# Reading a nanobody interface on the enamine deaminase RidA

This site asks a binder to satisfy two kinds of chemistry at once. The target is RidA from Actinomycetes, a member of a family that clears reactive enamine and imine intermediates. Its surface here offers a greasy helical patch, lined with acidic side chains and bordered by loops that expose backbone groups. A binder must bury hydrophobic bulk against the patch without leaving the acids unanswered. All structures and binding outcomes given here are computed by structure prediction, not measured.

Target, RidA: MRIERFNPPGLQPTRGVTHVVRTTGGSTLHLSGQGAYNAENRLVGPGDYYAQCTQAFANVVTALEAAGATFADVVKATYYVVGLNQESLRQFSRALHEVPGYSPDRPPASTMIGVAALAYDEMLVEFDVTAVLP

Starting binder, a nanobody: EVQLVESGGGLVQPGGSLRLSCAASGGSISTYYMGWFRQAPGKEREFVAAITGIRGATAYADSVKGRFTISADNSKNTAYLQMNSLKPEDTAVYYCAKGWNPYSADWGQGTLVTVSS

Predicted starting complex, target first:
């Protein structure tokens, strides 16, 4: 299995993403989008971007670990945020840098999208990731 | 419900070392994140370190990288924070947490670390 990261010089300097991630071989893990729900199906952190991001990332890591992966194995991530602005982005970034296995030097290929709503009114974030293992 | 008990705090000189422990009961730490936070007087509680229970992936705050090491012993259901090269700025009450999320955390009571001459 091989994972190659590169940022072509013709593209903008990266800000928390890798422009291209090529994977060859291995197993691909596709996670369902993760919101800030706990195991009792209650939302953690109503109105609180940091709390919801932290819980949603914890759910991503739980799913990855159950499949034998860590966040370091994530190659593609799409982050959905209700009310995306400089403050919610700052809280997202704070939570991301606390995720075991995340490295700002080797981030996944990433997209962040501000959305009008998610499936439930109380949701502020939902994270969709793909990982690759040998 | 998981119960968490921190221990190992105390008074230490700058440059010294301490090892904090977080013993869990009522549930296993092996399937989720364990985190350490700290809170200095008059400041917000801040993230220090986290570790996953199965694969041992870690994260550290920039202010402690290279000085602190988080670990877990799943057989003792205990997480640890080894704190080396302590500075006065590390003075705080240290809390362990399940999942490092303040709203869903099973928090311990905290243990005081004082770094002072």
């Amino acid at each position: 299995m091989r994972i190659e990261r590169f940022n072509p010089p013709g593209l903008q300097p990266t800000r928390g993403v890798t422009h291209v991630v090529r994977t060859t071989g291995g197993s691909t893990l596709h996670l369902s989008g993760q919101g800030a729900y706990n195991a009792e199906n209650r939302l953690v952190g109503p109105g609180d971007y940091y709390a919801q991001c932290t819980q949603a990332f914890a759910n991503v890591v739980t799913a990855l670990e159950a499949a034998g992966a860590t966040f370091a194995d994530v190659v593609k991530a799409t982050y959905y945020v209700v009310g995306l602005n400089q403050e919610s982005l700052r809280q997202f970034s704070r939570a991301l840098h606390e995720v075991p296995g995340y490295s700002p030097d080797r981030p996944p290929a990433s997209t962040m999208i501000g959305v009008a709503a998610l499936a439930y009114d109380e949701m502020l974030v939902e994270f969709d990731v793909t990982a690759v293992l040998p | 419900e998981v119960q968490l008990v921190e221990s190992g705090g105390g008074l230490v000189q700058p440059g010294g070392s301490l090892r904090l422990s977080c013993a869990a009961s009522g549930g296993s730490i092996s399937t989720y994140y364990m985190g350490w936070f700290r809170q200095a007087p008059g400041k917000e509680r801040e993230f220090v370190a986290a570790i996953t229970g199965i694969r041992g992936a870690t994260a550290y705050a920039d202010s402690v990288k290279g000085r602190f090491t988080i670990s877990a012993d799943n057989s003792k259901n205990t997480a640890y924070l080894q704190m080396n090269s302590l500075k006065p700025e590390d003075t705080a009450v240290y809390y362990c947490a399940k999942g490092w999320n303040p709203y869903s955390a099973d928090w311990g009571q905290g243990t005081l670390v004082t770094v002072s001459s």

Residues are numbered sequentially along each chain. On the target, A51, T54, F57, A58 and V61 form the helical patch, E65, D73 and E98 supply negative charge, and V99, P100 and G101 lie in a loop.

The starting nanobody covers this surface mainly with CDR2 and CDR3. In CDR3, W100 sits against T54, F57, A58 and P100 of the target, while N101 and Y103 reach A51 and its neighbors. In CDR2, T52, I54 and R55 meet E65, T58 pairs backbone to backbone with G101, and A57 and A59 line P100. Y33 of CDR1 rests on A58 and V61, and framework residue F47 touches E98. This design is the first template.

## 1. Y103F

Y103 lies in CDR3, where it hydrogen-bonds to D48 of the target and packs against D48 and A51. The mutation removes only its hydroxyl group.

Y103F is likely a setback. In the model, F103 turns to V44, Y50, A51 and T54, and the bond to D48 is gone. Contacts elsewhere go too: the backbone hydrogen bond from I54 to E65, W100 against T54, and P102 against Y50. These combined losses may outweigh the added greasy contact. The template is unchanged.

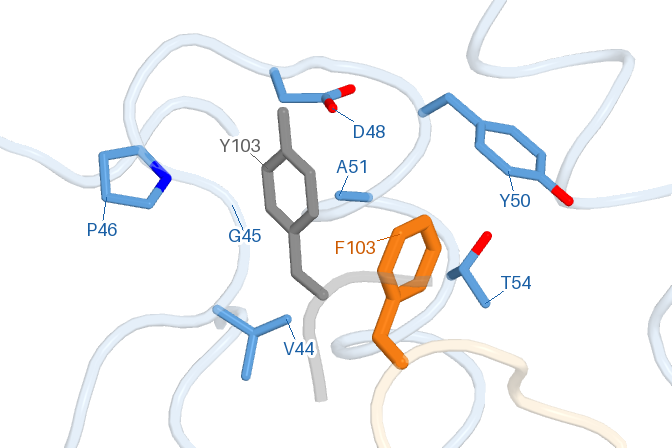
Close-up of Y103F, with the old side chain gray, the new one orange and target residues, including D48, A51 and T54, blue. These views use one predicted model apiece and draw its polar contacts as dashes; the discussion ignores those that don't recur across predictions.

## 2. I51V

I51 is in CDR2 and has no steady contact with the target. The mutation trims one carbon from a greasy side chain.

Carrying I51V, the binder is predicted to form an interaction with the target that matches that of the template. V51 also makes no steady contact, and the only listed change is that I54 no longer packs on E65. A small trim away from the interface would be expected to matter little. The template stays as it was.

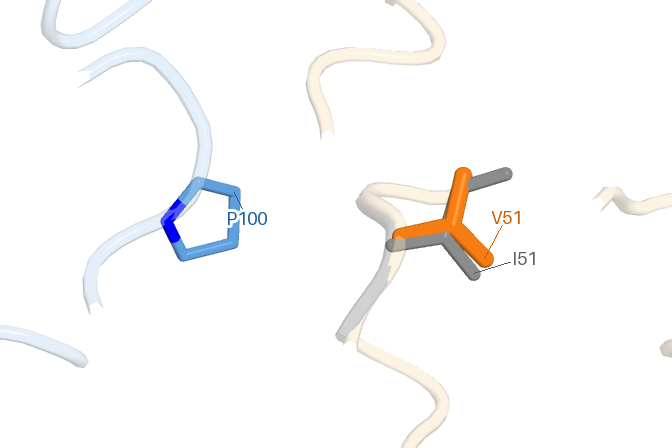
Close-up of I51V in CDR2, with P100 of the target.

## 3. Y103L

This trial returns to Y103, with its hydrogen bond to D48 and its packing on D48 and A51. Leucine keeps greasy bulk but has neither ring nor hydroxyl.

Predicted effect on affinity, Y103L: none expected. L103 keeps only A51, while R55 gains packing on G68. Since leucine loses the D48 bond without a predicted cost, that bond alone probably does not explain the result for Y103F. The template is retained.

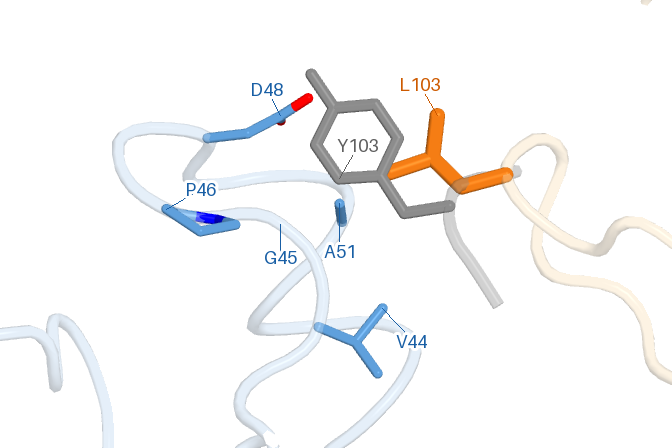
Close-up of Y103L, with target residues including D48 and A51.

## 4. A50V and Y103W

Two mutations are made together. A50, in CDR2, only grazes E98 and P100 of the target; Y103 has the D48 and A51 contacts already described. Both changes add size.

The double mutant is predicted to grip the target just as tightly as the template. V50 now packs on P100, and W103 keeps the hydrogen bond to D48 while spreading over V44, G45, D48 and A51. I54, however, loses both its backbone hydrogen bond to E65 and its packing there. The new contacts may simply offset the lost ones, and the trial cannot separate the two mutations. Neither is carried forward.

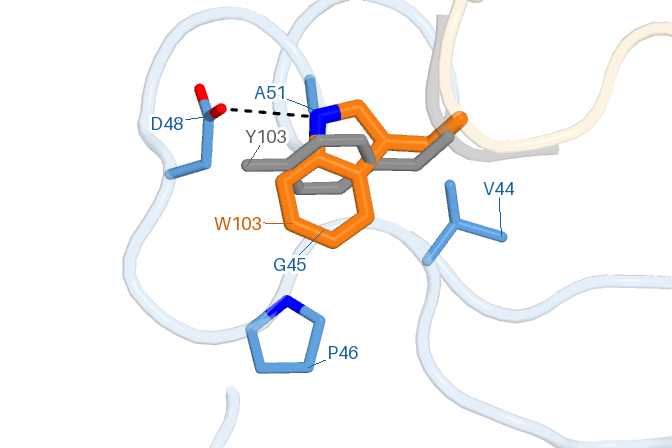
Close-up of Y103W, with V44, G45, D48 and A51 among the target residues.

## 5. Y33M and I54H

Y33, in CDR1, packs on A58 and V61. I54, in CDR2, packs on E65 and gives it a backbone hydrogen bond. Here one becomes methionine and the other histidine.

Y33M with I54H is predicted to be binding-neutral. M33 keeps the contacts with A58 and V61, as a flexible greasy side chain plausibly can, whereas H54 makes only slight contact with E65. Any separate effects of the pair remain hidden. The template does not change.

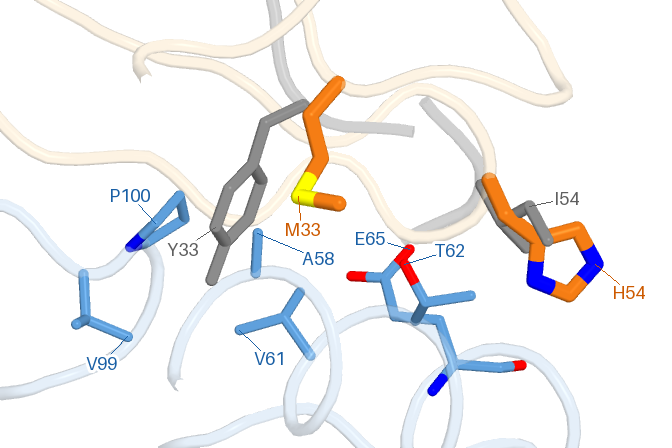
Close-up of Y33M and I54H, with A58, V61 and E65 among the target residues.

## 6. T58Y

T58 is in CDR2 and meets G101 through a hydrogen bond between the two backbones. The mutation puts a large aromatic ring on a residue whose recorded contact does not use its side chain.

T58Y is likely a severe setback. The model finds no pose it can trust, so there are no new contacts to interpret. A plausible reason is size: the ring may not fit where the two backbones run close together. The template stands.

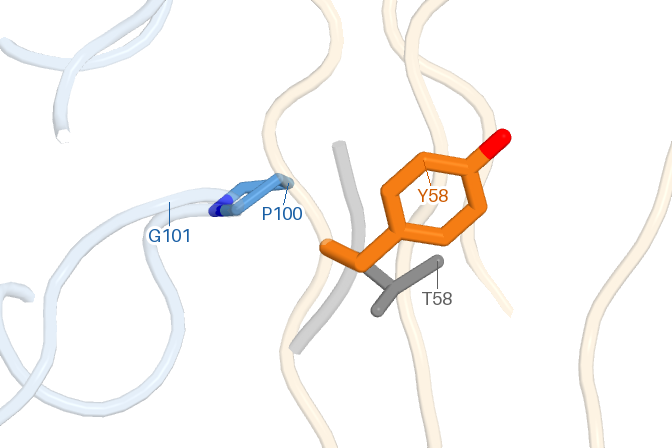
Close-up of T58Y laid onto the earlier design's pose, with P100 and G101 of the target.

## 7. T52N and N101T

T52, in CDR2, hydrogen-bonds to E65 and packs on E65 and P100. N101, in CDR3, hydrogen-bonds to the backbone of A51 and packs on A51 and T54. Both replacements are polar.

Carrying T52N and N101T, the binder is predicted to form a far weaker interaction with the target than the template does. No reliable pose emerges for either new residue. Threonine lacks asparagine's amide, which may matter at position 101, but this pair alone cannot assign the loss. Both mutations are dropped.

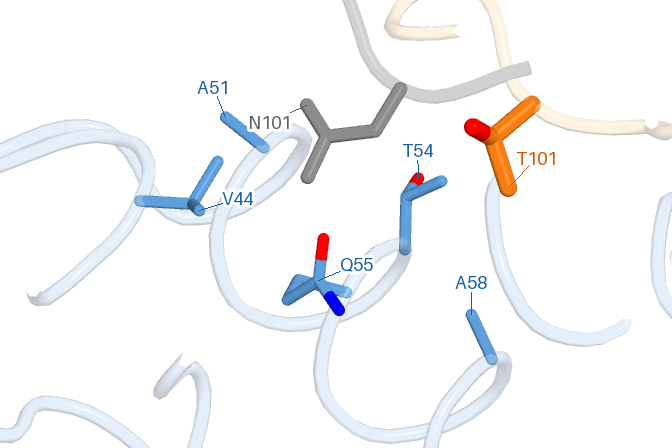
Close-up of N101T, with A51, T54 and A58 among the target residues.

## 8. A59M and W100T

A59, in CDR2, packs on E98 and P100. W100, in CDR3, covers T54, F57, A58 and P100. The pair enlarges the first side chain and replaces the second with a small polar one.

Expected effect on affinity, A59M with W100T: strongly detrimental. The pose is again unreliable. Losing the broad indole from a greasy patch is a likely contributor, though the larger residue at 59 could also be at fault. The template is kept.

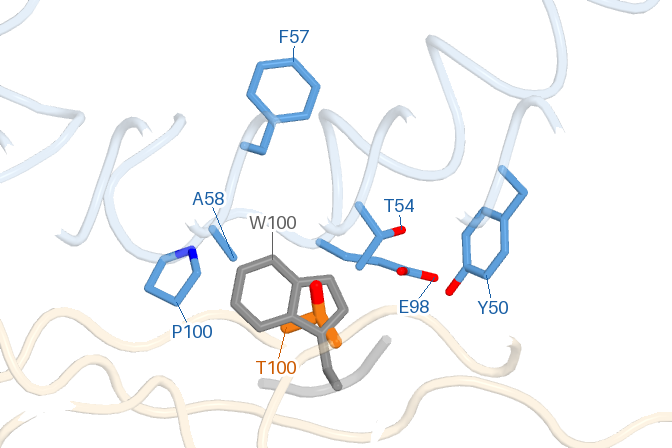
Close-up of W100T laid onto the earlier design's pose, with T54, F57, A58 and P100 among the target residues.

## 9. T52N

T52N is now tried alone. T52 still hydrogen-bonds to E65 and packs on E65 and P100.

The T52N form of the binder is predicted to grip the target more tightly. N52 keeps a hydrogen bond to E65 but not the packing. Y33 now bonds to E65 and packs there, and N101 gains A58, while the backbone bonds from I54 and R55 to E65 disappear. The fresh contacts from Y33 may repay those losses. The result also shifts suspicion for the failed T52N and N101T pair toward N101T, or toward the combination. T52N becomes part of the template.

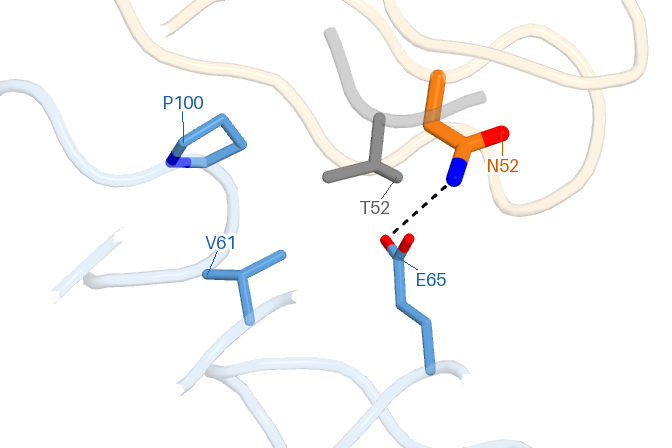
Close-up of T52N, with V61, E65 and P100 of the target.

## 10. Y103T

In the current template, Y103 packs on V44, A51 and T54, with no bond to D48 listed. Threonine is much smaller and more polar than the leucine or tryptophan tried earlier.

Y103T is predicted to be a large loss for binding. No dependable pose remains. Threonine probably offers too little greasy surface for this pocket, a reading consistent with the neutral result for leucine. The template is unchanged.

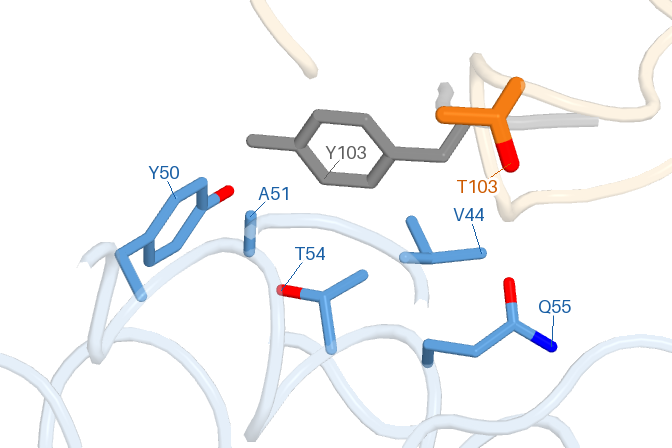
Close-up of Y103T, with V44, A51 and T54 among the target residues.

## 11. T58W and W100V

T58 still pairs with the backbone of G101. W100 now covers F57, A58, V61, V99 and P100. One mutation adds an indole and the other removes one.

T58W with W100V is likely a major setback. The model gives no trustworthy placement for either residue. Valine is greasy but small, so lost coverage at 100 and crowding at 58 are both plausible causes, and the trial does not separate them. The template remains.

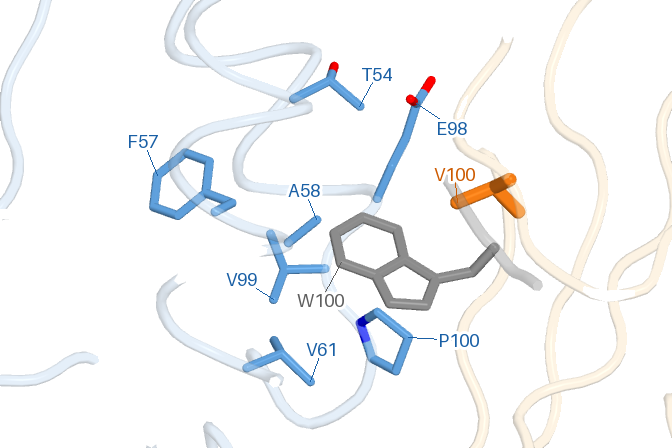
Close-up of W100V laid onto the earlier design's pose, with F57, A58, V61 and P100 among the target residues.

## 12. R55M and N101W

R55, in CDR2, hydrogen-bonds to the backbone of G68 and packs on T70. N101 now hydrogen-bonds to Q55 and packs on A58. The mutations remove a positive charge and replace a compact amide with a bulky ring system.

Carrying R55M and N101W, the binder is predicted to form an interaction far weaker than the template's. No firm pose is found. Methionine cannot replace arginine's polar contact, and tryptophan may be too large at 101; either could contribute. Neither mutation is kept.

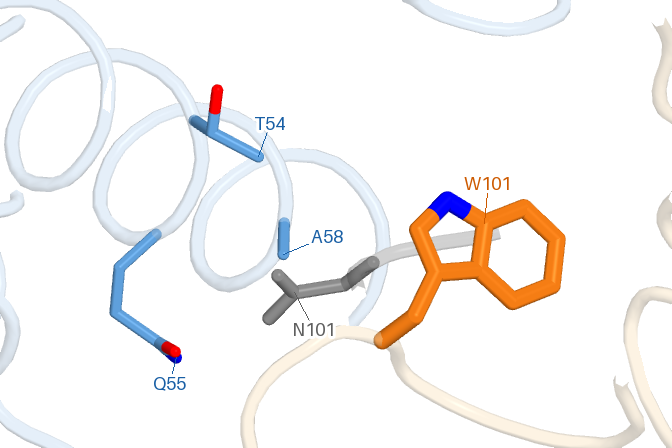
Close-up of N101W laid onto the earlier design's pose, with T54, Q55 and A58 of the target.

## 13. T58S and P102H

T58 keeps its backbone pairing with G101, and P102, in CDR3, makes only a slight contact with T54. Serine is a modest trim of threonine; histidine replaces a rigid ring with a polar aromatic one.

Expected effect on affinity, T58S with P102H: strongly detrimental. The predicted pose falls apart. The contacts listed for the old residues do not explain so large a loss, and blame cannot be divided between the two. The template stays.

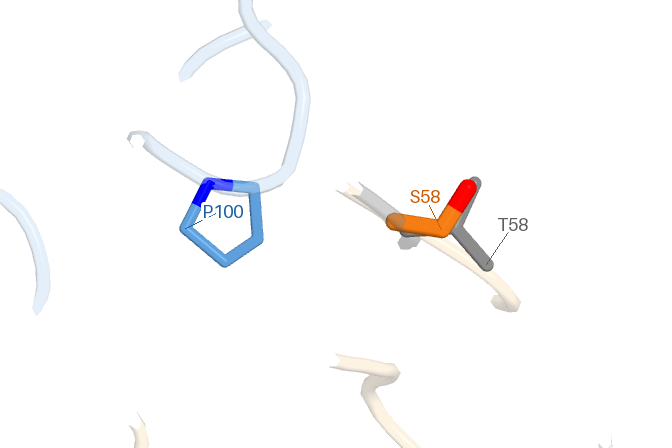
Close-up of T58S, with P100 of the target.

## 14. I54R and S104N

Neither I54, in CDR2, nor S104, in CDR3, has a steady contact with the target in the current template. The pair introduces one positive charge and one amide.

The I54R and S104N form is predicted to grip the target more tightly. Yet R54 and N104 also lack steady contacts, so the contacts do not explain the gain. Arginine's charge may suit the acidic surroundings, but S104N could share the credit. Both mutations enter the template.

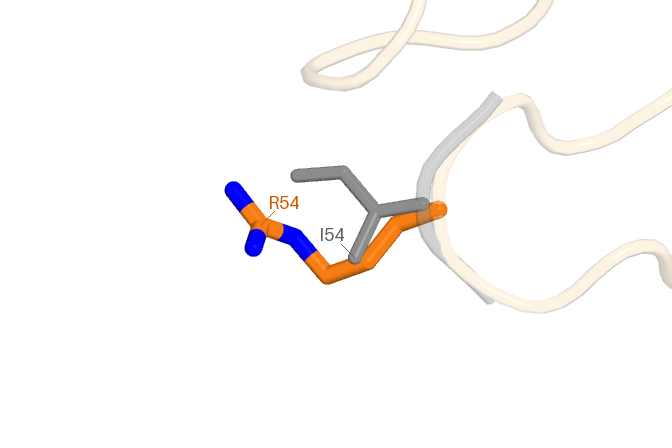
Close-up of I54R, with no target residue near enough to be drawn.

## 15. N52G

N52, which arose from T52, hydrogen-bonds to E65. Glycine removes the whole side chain.

N52G is predicted to be a gain for binding. G52 touches nothing steadily, but R54 now gives E65 a backbone hydrogen bond and packs on G68, and A57 packs on T70. R55 loses its packing on T70. Removing bulk at 52 may let the neighboring residues settle closer to the target. G52 replaces N52 in the template.

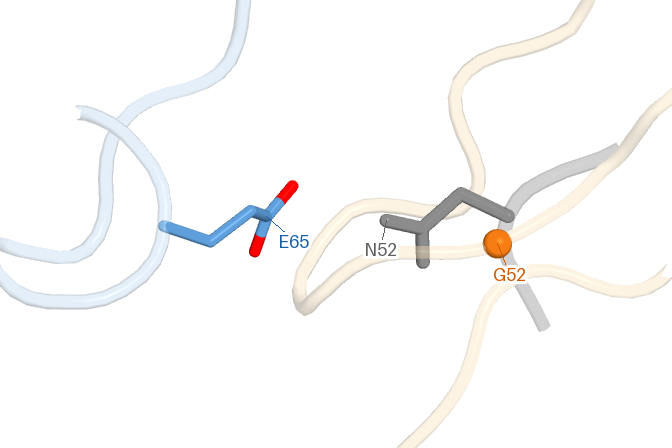
Close-up of N52G, with E65 of the target.

## 16. A50S

A50 makes a slight contact with P100. The mutation adds a hydroxyl group.

A50S is likely a setback. S50 still only grazes P100, while A59 loses its packing there. A polar group beside proline may be poorly matched, though the contact change is small. The mutation is not carried forward.

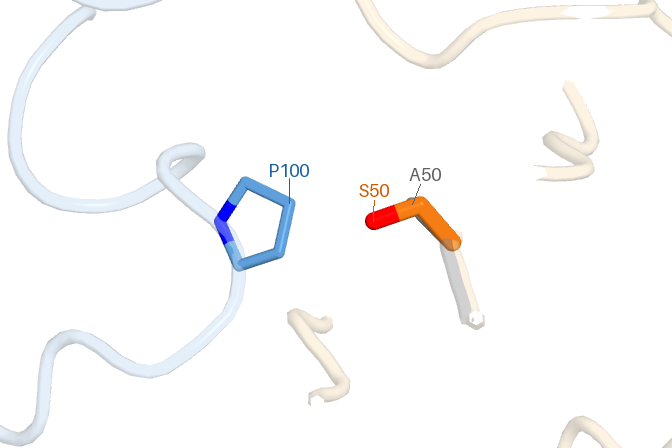
Close-up of A50S, with P100 of the target.

## The final design

The overall best design is the template from trial 15. It differs from the start by T52G, I54R and S104N, and is predicted to bind far better.

Final binder: EVQLVESGGGLVQPGGSLRLSCAASGGSISTYYMGWFRQAPGKEREFVAAIGGRRGATAYADSVKGRFTISADNSKNTAYLQMNSLKPEDTAVYYCAKGWNPYNADWGQGTLVTVSS

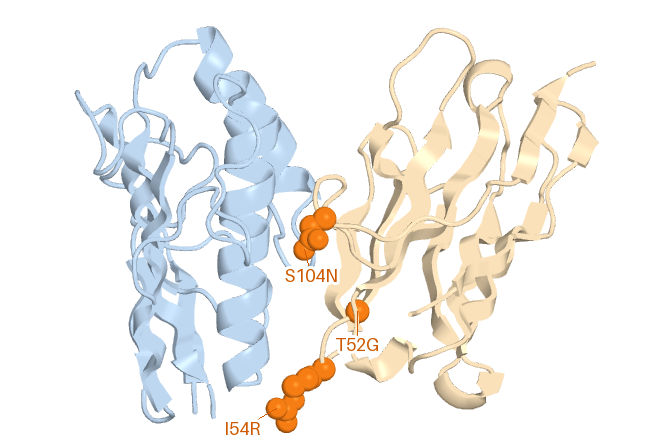
The whole final complex, with the target pale blue, the binder pale orange and the side chains that differ from the start shown as orange spheres.

## What this target wants from a binder

The predictions favor a broad aromatic at 100. W100 spans F57, A58, V61, E98, V99 and P100 in the final model, and both smaller replacements accompany large losses, though always with a second mutation. Position 103 favors greasy bulk: leucine is neutral, as is tryptophan alongside A50V, while threonine fails badly. The setback with phenylalanine shows that bulk is not the whole story.

At 101, asparagine is the safest choice. It bonds to Q55 and packs on A58; threonine is the likelier culprit in its failed pair, and tryptophan fails alongside R55M.

CDR2 works largely through its backbone and its charge. T58 pairs with G101, and every change tried there coincides with a large loss, although only tyrosine is tested alone. Position 52 favors little or no side chain, with E65 then served by Y33 and by the backbone of R54. Arginine at 54 is favored with less certainty, because it arrived with S104N. R55 is worth keeping: in the final model it forms a salt bridge with D73, and its one replacement fails in company with N101W.

Around P100, small greasy residues suit the binder. A57 and A59 pack there, serine at 50 is unfavorable, and methionine at 59 appears only in a failed pair. The main things to avoid are a bulky ring at 58, a small polar residue at 103 and the loss of the tryptophan at 100.